Nanobody variants against a polymerase beta nucleotidyltransferase domain

The target is a polymerase beta nucleotidyltransferase domain-containing protein from Pseudomonadota, and the sequence used here may be a single domain of it.

Target sequence: MKYGLSVQVIDQLRAVFSRYPDIKLVYLFGSRAAGNFRDGSDIDLAVLAPTMTESAFTALWNEVDSLPLVFKVDCIHFEQLENAALKQKILDSGVKFYPA

Starting nanobody (VHH): EVQLVESGGGLVQPGGSLTLSCAASGFTVSDYEMAWYRQAPGKKRELVAGILDGGVILYMDSVKGRFTISRDNAKNSVYLQMNSLRAEDTAVYYCAAKGGILSGLQYWGQGTLVTVSS

The two are predicted to dock like this:
Amino acid sequence: MKYGLSVQVIDQLRAVFSRYPDIKLVYLFGSRAAGNFRDGSDIDLAVLAPTMTESAFTALWNEVDSLPLVFKVDCIHFEQLENAALKQKILDSGVKFYPA
Amino acid sequence: EVQLVESGGGLVQPGGSLTLSCAASGFTVSDYEMAWYRQAPGKKRELVAGILDGGVILYMDSVKGRFTISRDNAKNSVYLQMNSLRAEDTAVYYCAAKGGILSGLQYWGQGTLVTVSS
């Protein structure tokens, strides 16, 4: 298991990302990346996709939300974040999740 | 021994340009995520620009369109071209390398001072 997640969960998420060629990089951040997560902790993912439209990102988000996972997955479009401190925290402490 | 050495800082007028250099030794820059940070007096250190995994380039909004990060693998160096400099760009600029696949290590240079003033 990586980050408290089964291989099956990781593979399901990565399979979704692989269908969106605009995605360049995905970071796992938050408690799972820091190693201080609880069993029910959210899966926090920052999607780096500079050319992805907001409608394409919404489609991605809906596809991720449709996965039969017991965890809440929070996908954010990194380039659309206005919070510079959060962007920095993601890059400082995030772990590469996709591509493998 | 890993080392990052920044250079190119100095005094420049508003609207001017500077090129910062970061020479790396003890590791190969193409194997690491490389970034520039800056710290103004009394403020927290902030990310400026980065070359991430896969060559993905990132700029913070405060510098987008004015700064350019680049990498020269032959010289094992990273650069920050700073154009249209403003007073708020005054800071000590740091080069940083963030570890490879099996490492969470961060390496920092000593910094180079950029002063933008009339």

Numbering runs sequentially along each chain and follows no antibody scheme. The site on the target combines strand residues (Lys24, Leu25, Tyr27, Leu48, Val95, Lys96), helix residues (Phe78, Ala84, Lys87, Gln88, Leu91, Asp92) and Gly94 in a loop, so it offers both hydrophobic and polar groups. Every structure and outcome described here is a computed prediction, with no experimental measurement behind it.

The starting nanobody meets this surface with its framework as well as its loops. Framework residues Tyr37, Arg45, Leu47 and Met60 lie along the target's helical stretch from Ala84 to Asp92. In CDR2, Leu52, Asp53 and Val56 face the target's strands, while Leu58 reaches its helices. Each round makes one change to the baseline, which is the best design up to that point.

Round 1 changes Glu33 to Pro in CDR1, and predicted affinity rises. The glutamate forms a hydrogen bond with target Tyr27, whereas the proline has no lasting contact with the target. Binder Asp53 takes over the bond to Tyr27 and gives up its salt bridge with target Lys96. One reading is that a single carboxylate is enough for the tyrosine, and a second nearby only adds the cost of drawing a charge out of water. Proline may also stiffen the loop. Pro33 joins the baseline.

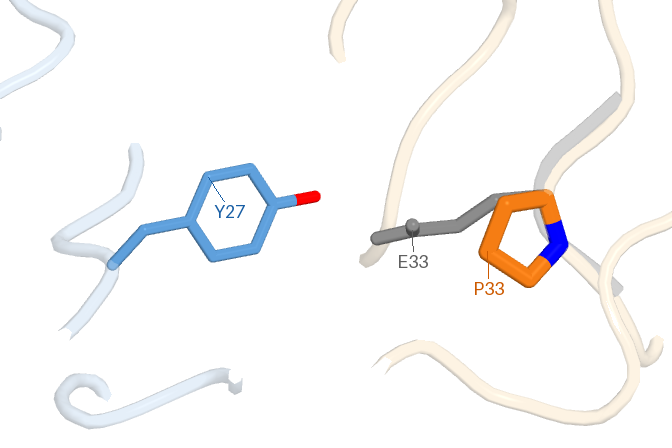
Glu33 to Pro near target Tyr27, with the old side chain in gray, the new one in orange and the target residue in blue. Dashes in these pictures mark polar contacts in a single prediction; only those that persist from model to model count as bonds in the text.

Round 2 changes Ile101 to Asp in CDR3, which is expected to reduce affinity. Isoleucine rests against target Val95, and aspartate finds no consistent partner. The penalty may come less from losing that contact than from bringing a negative charge toward a nonpolar spot with nothing to pair it. Ile101 stays.

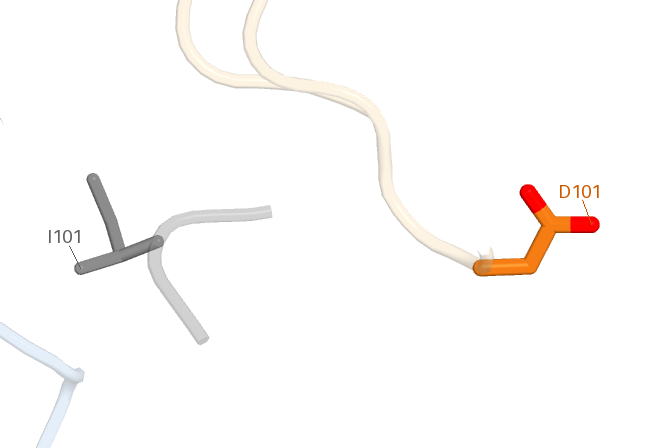
Ile101 to Asp, with the old binder laid onto the new pose and no target residue near enough to draw.

In round 3, CDR3 has Lys98 changed to Gln, and predicted affinity falls sharply. The baseline lysine donates a hydrogen bond to the backbone of target Leu91. With glutamine, the nanobody cannot be placed reliably on the target, so there are no new contacts to inspect. Glutamine can also donate hydrogen bonds, but it is shorter and neutral, which suggests that reach or charge matters here.

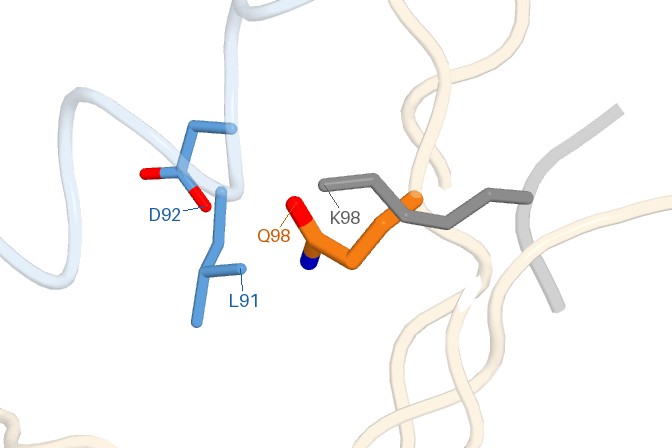
Lys98 to Gln, shown with target Leu91 and Asp92.

Round 4 tries Lys98 to Asn. This is expected to reduce affinity, and the model again leaves the position of the nanobody uncertain. Asparagine carries its amide close to the main chain and probably cannot span the distance to the carbonyl of target Leu91. The contacts do not explain why it fares less badly than the longer glutamine.

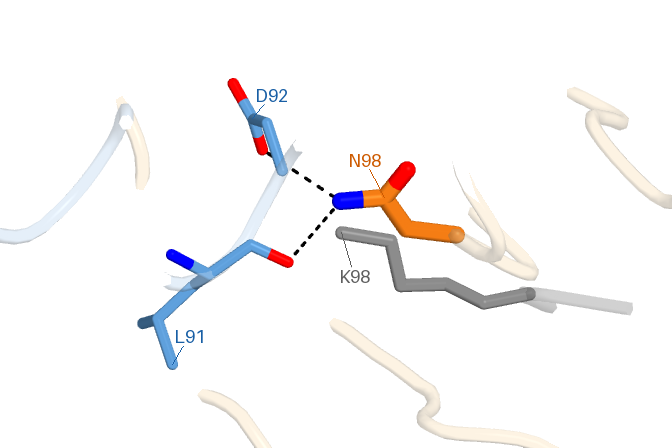
Lys98 to Asn beside target Leu91 and Asp92.

Round 5, Lys98 to Thr, brings a large fall in predicted affinity. No dependable arrangement of the complex emerges. Threonine is short, branched and uncharged, so its hydroxyl is an unlikely substitute for the long, flexible arm that carries lysine's amino group to the target backbone. The baseline keeps Lys98.

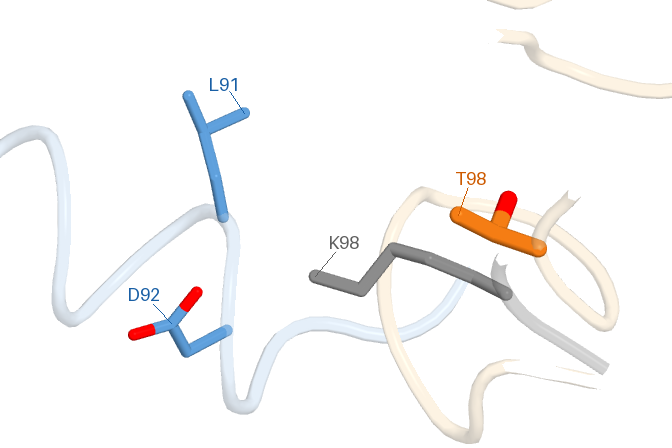
Lys98 to Thr, with target Leu91 and Asp92 drawn.

Round 6 changes Leu52 to Asp in CDR2, and predicted affinity drops steeply. In the baseline, this leucine nestles against target Leu25 and Leu91, linking the strand and helix sides of the site. The aspartate variant has no well-defined binding mode. A carboxylate between leucines would have to shed its water without gaining a polar partner, which is a likely reason for the size of the loss. Leu52 is retained.

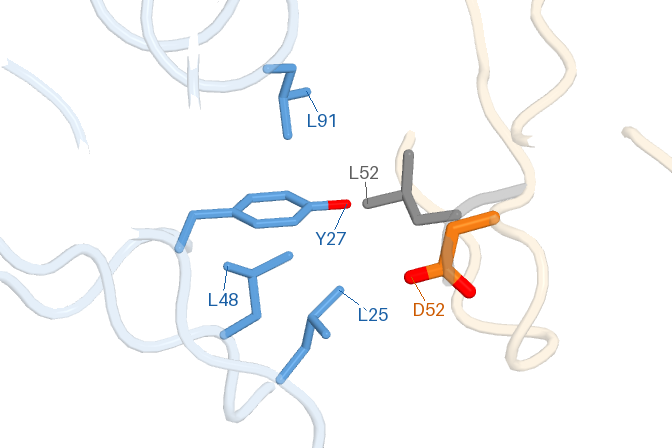
Leu52 to Asp, with the variant laid onto the earlier design's pose among target Leu25, Tyr27, Leu48 and Leu91.

Round 7 changes Leu102 to Lys in CDR3 and leaves predicted affinity about level. Neither side chain keeps up a contact with the target. The position probably has enough access to solvent for a charge to remain hydrated. With nothing gained, the baseline stays as it is.

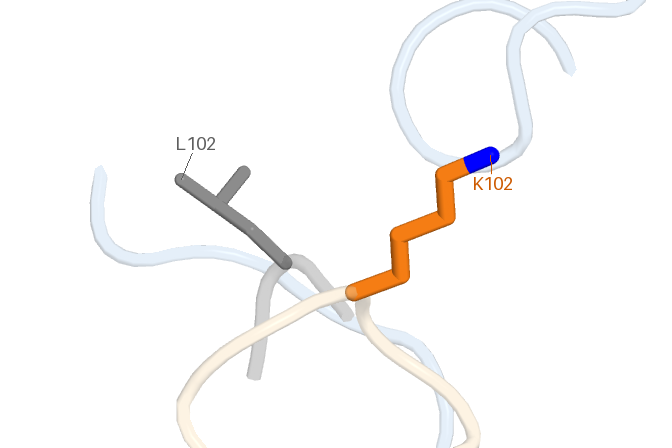
Leu102 to Lys, with the old binder superimposed on the new pose and no target residue within drawing range.

Round 8 changes Leu58 to Val in CDR2, which is expected to enhance affinity. Leucine lies against target Phe78 and Leu91, while valine keeps Leu91 and no longer reaches Phe78. Losing a contact does not by itself explain a gain. The smaller side chain may let the neighbouring surfaces settle together more easily, or its branching next to the backbone may suit the nanobody's strand. Val58 is carried forward with Pro33.

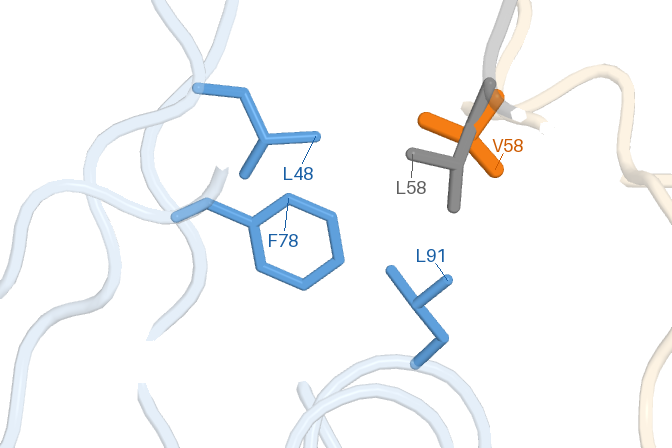
Leu58 to Val, shown with target Leu48, Phe78 and Leu91.

With Lys98 to Ser in round 9, predicted affinity falls. In the current baseline, the lysine makes hydrogen bonds to the backbone of target Leu91, Asp92 and Gly94, and serine holds on to no part of the target. Carbonyls left exposed where a helix ends are natural partners for a positive amino group. Since glutamine, asparagine, threonine and serine all do worse, polarity alone seems insufficient, and lysine's length and charge together are the likely requirement.

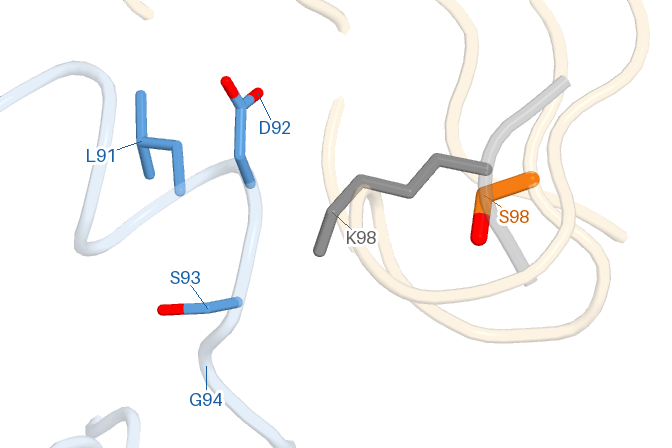
Lys98 to Ser alongside target Leu91, Asp92, Ser93 and Gly94.

With Leu105 to Tyr in round 10, predicted affinity rises. The leucine, in CDR3, has no persistent contact with the target, while tyrosine just brushes target Leu91 and Asp92. The longer aromatic side chain may cover the edge of the interface or support the loop near binder Lys98, although such light contact is only a partial explanation. The baseline now carries Pro33, Val58 and Tyr105.

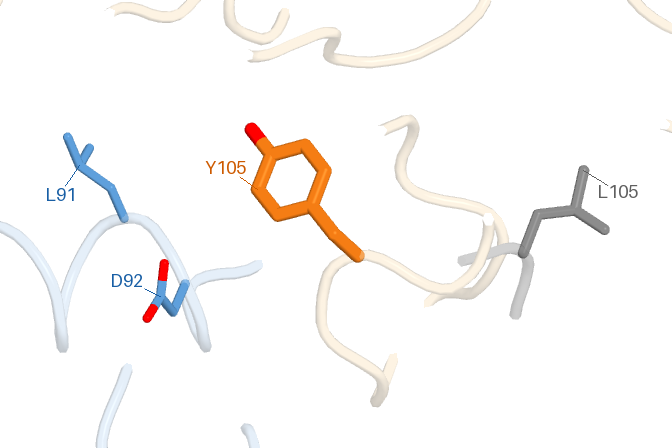
Leu105 to Tyr near target Leu91 and Asp92, with the old binder laid onto the new pose.

Round 11 changes Ile101 to Gly, and predicted affinity is essentially unchanged. In this baseline the isoleucine only grazes target Val95, and glycine loses even that. The side chain therefore appears dispensable. This fits the idea that aspartate's charge causes the loss in round 2, though the two rounds start from different baselines. The glycine is not adopted.

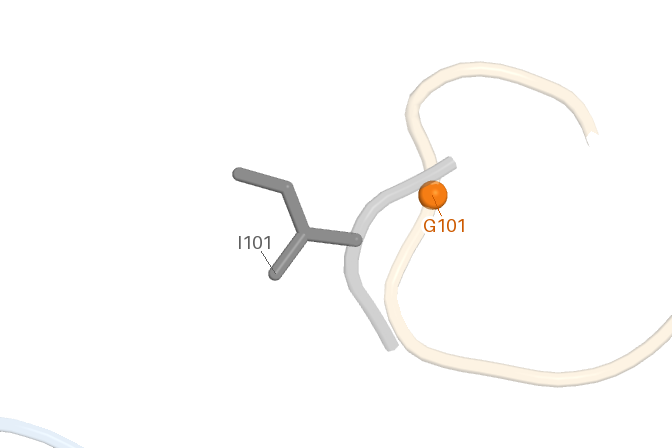
Ile101 to Gly, with the old binder overlaid on the new pose and no target residue close enough to show.

Round 12 changes Asp53 to Ile in CDR2 and is expected to reduce affinity greatly. The aspartate sits against target Leu25 and Lys96 and forms a hydrogen bond with target Tyr27. The isoleucine variant yields no trustworthy placement. Its side chain cannot accept a hydrogen bond, and with proline at binder position 33, the tyrosine's earlier partner is gone as well. The negative charge may also suit the nearby lysine even without a salt bridge. Asp53 remains.

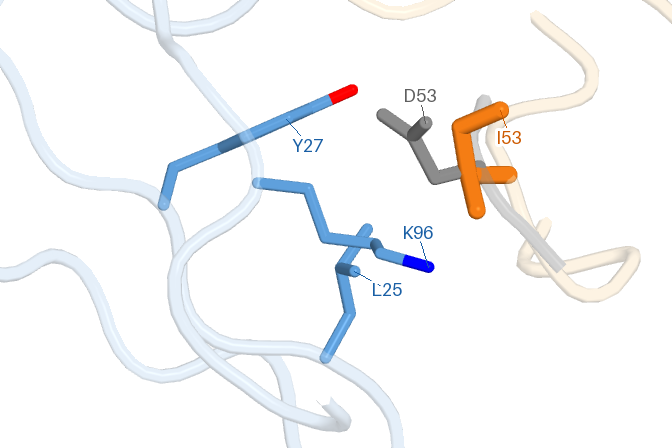
Asp53 to Ile among target Leu25, Tyr27 and Lys96.

Round 13, Leu102 to Ile, makes no appreciable difference to predicted affinity. Isoleucine comes into faint contact with target Val95, where leucine has no regular partner. Leucine, lysine and isoleucine all perform similarly, which suggests that this position contributes little to the interface. The baseline keeps Leu102.

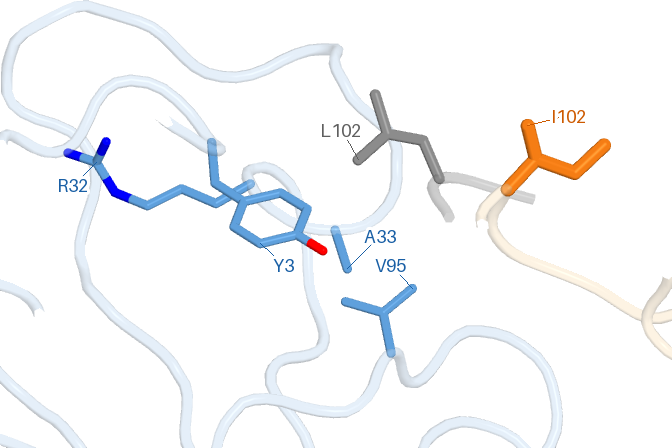
Leu102 to Ile, with target Tyr3, Arg32, Ala33 and Val95 drawn.

Round 14 changes Tyr105 to Val, and predicted affinity falls. Valine retains a light touch on target Asp92 but loses the one that tyrosine has on target Leu91. A short aliphatic side chain probably covers too little of this edge of the site, so Tyr105 stays.

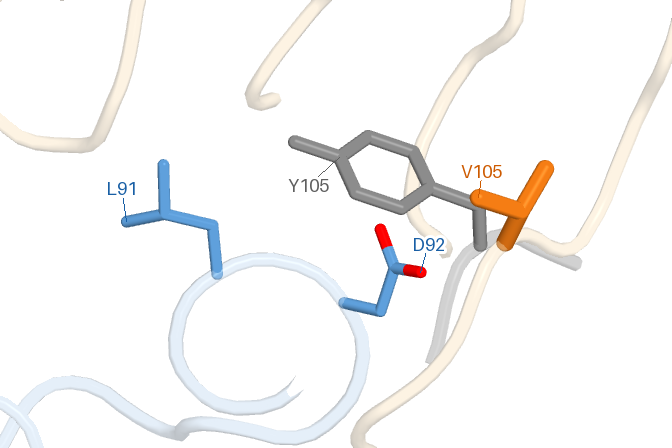
Tyr105 to Val beside target Leu91 and Asp92.

In round 15 the change is Tyr105 to Met, which is expected to reduce affinity. Methionine also skims target Asp92 and misses Leu91. Elsewhere, binder Tyr37 gains contact with target Gln88, evidently without making up the difference. Tyrosine outperforms leucine, valine and methionine at this position, so its flat ring or its hydroxyl seems to offer something that hydrophobicity alone does not. These variants cannot distinguish between the two.

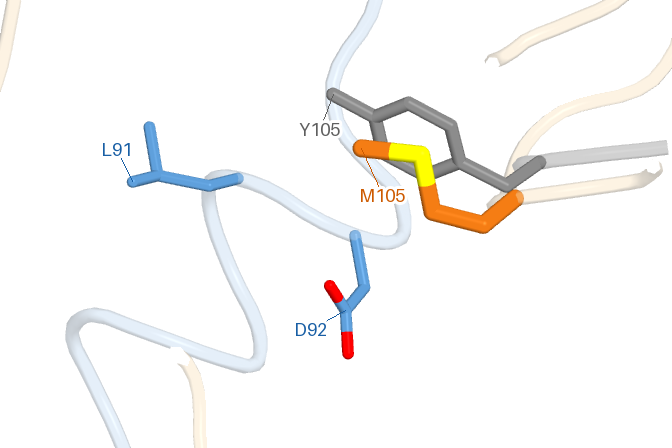
Tyr105 to Met, shown with target Leu91 and Asp92.

Round 16 changes Ile101 to Phe, and predicted affinity holds roughly steady. Like isoleucine, phenylalanine makes only glancing contact with target Val95. Binder Ser103 gains a hydrogen bond to the backbone of target Ser93, with no clear net benefit. Side chains as different as glycine and phenylalanine are tolerated here, so size appears to matter little. Ile101 is kept.

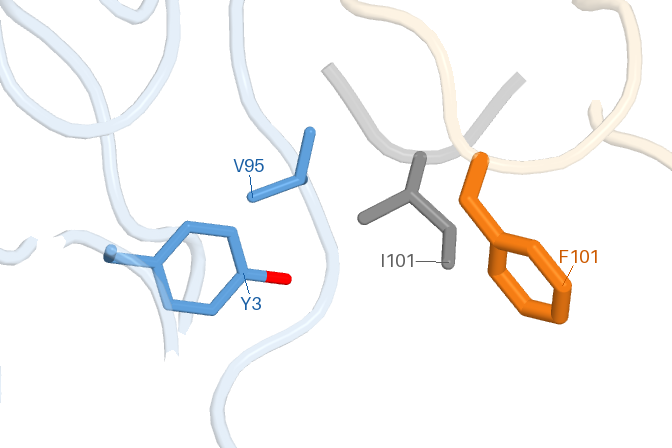
Ile101 to Phe near target Tyr3 and Val95.

The best design overall is the baseline set in round 10, which combines Glu33 to Pro, Leu58 to Val and Leu105 to Tyr. Its predicted affinity is far higher than that of the starting nanobody, and its interface is modelled with moderate confidence.

Final nanobody: EVQLVESGGGLVQPGGSLTLSCAASGFTVSDYPMAWYRQAPGKKRELVAGILDGGVIVYMDSVKGRFTISRDNAKNSVYLQMNSLRAEDTAVYYCAAKGGILSGYQYWGQGTLVTVSS

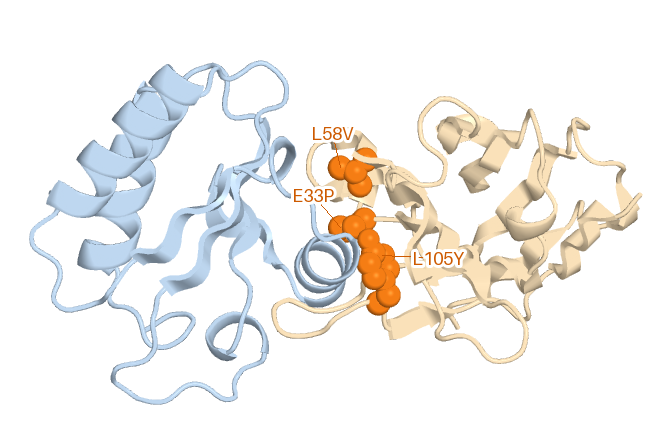
The whole final complex, with the target in pale blue, the binder in pale orange and the changed side chains Pro33, Val58 and Tyr105 as orange spheres.

Against this target, the predictions favor a nonpolar centre built around target Leu25 and Leu91. Binder Leu52 lies against both and against target Tyr27, binder Leu47 and Val58 add to the cover on Leu91, and binder Val56 meets target Lys24 and Leu25. At position 58, compact valine is preferred to leucine. Beside this centre, the predictions favor specific polar residues on the binder: an aspartate at 53 to accept a hydrogen bond from target Tyr27, and a lysine at 98 to reach the backbone of target Leu91 and Gly94. Proline is preferred to glutamate at binder position 33, and tyrosine to the aliphatic side chains tried at 105.

The framework also carries part of the modelled interface, though no round tests it. Binder Tyr37 forms a hydrogen bond with target Asp92, the backbone of binder Arg45 and Leu47 bonds to target Gln88, and binder Met60 rests on target Ala84 and Lys87. That lysine forms a salt bridge with binder Asp61 but also lies near the like charge of binder Lys64.

The changes to avoid, by these predictions, are a negative charge at binder position 52 or 101, a hydrophobic replacement for Asp53, and a shorter neutral residue in place of Lys98. Positions 101 and 102 accept the other side chains tried, with little expected effect on affinity.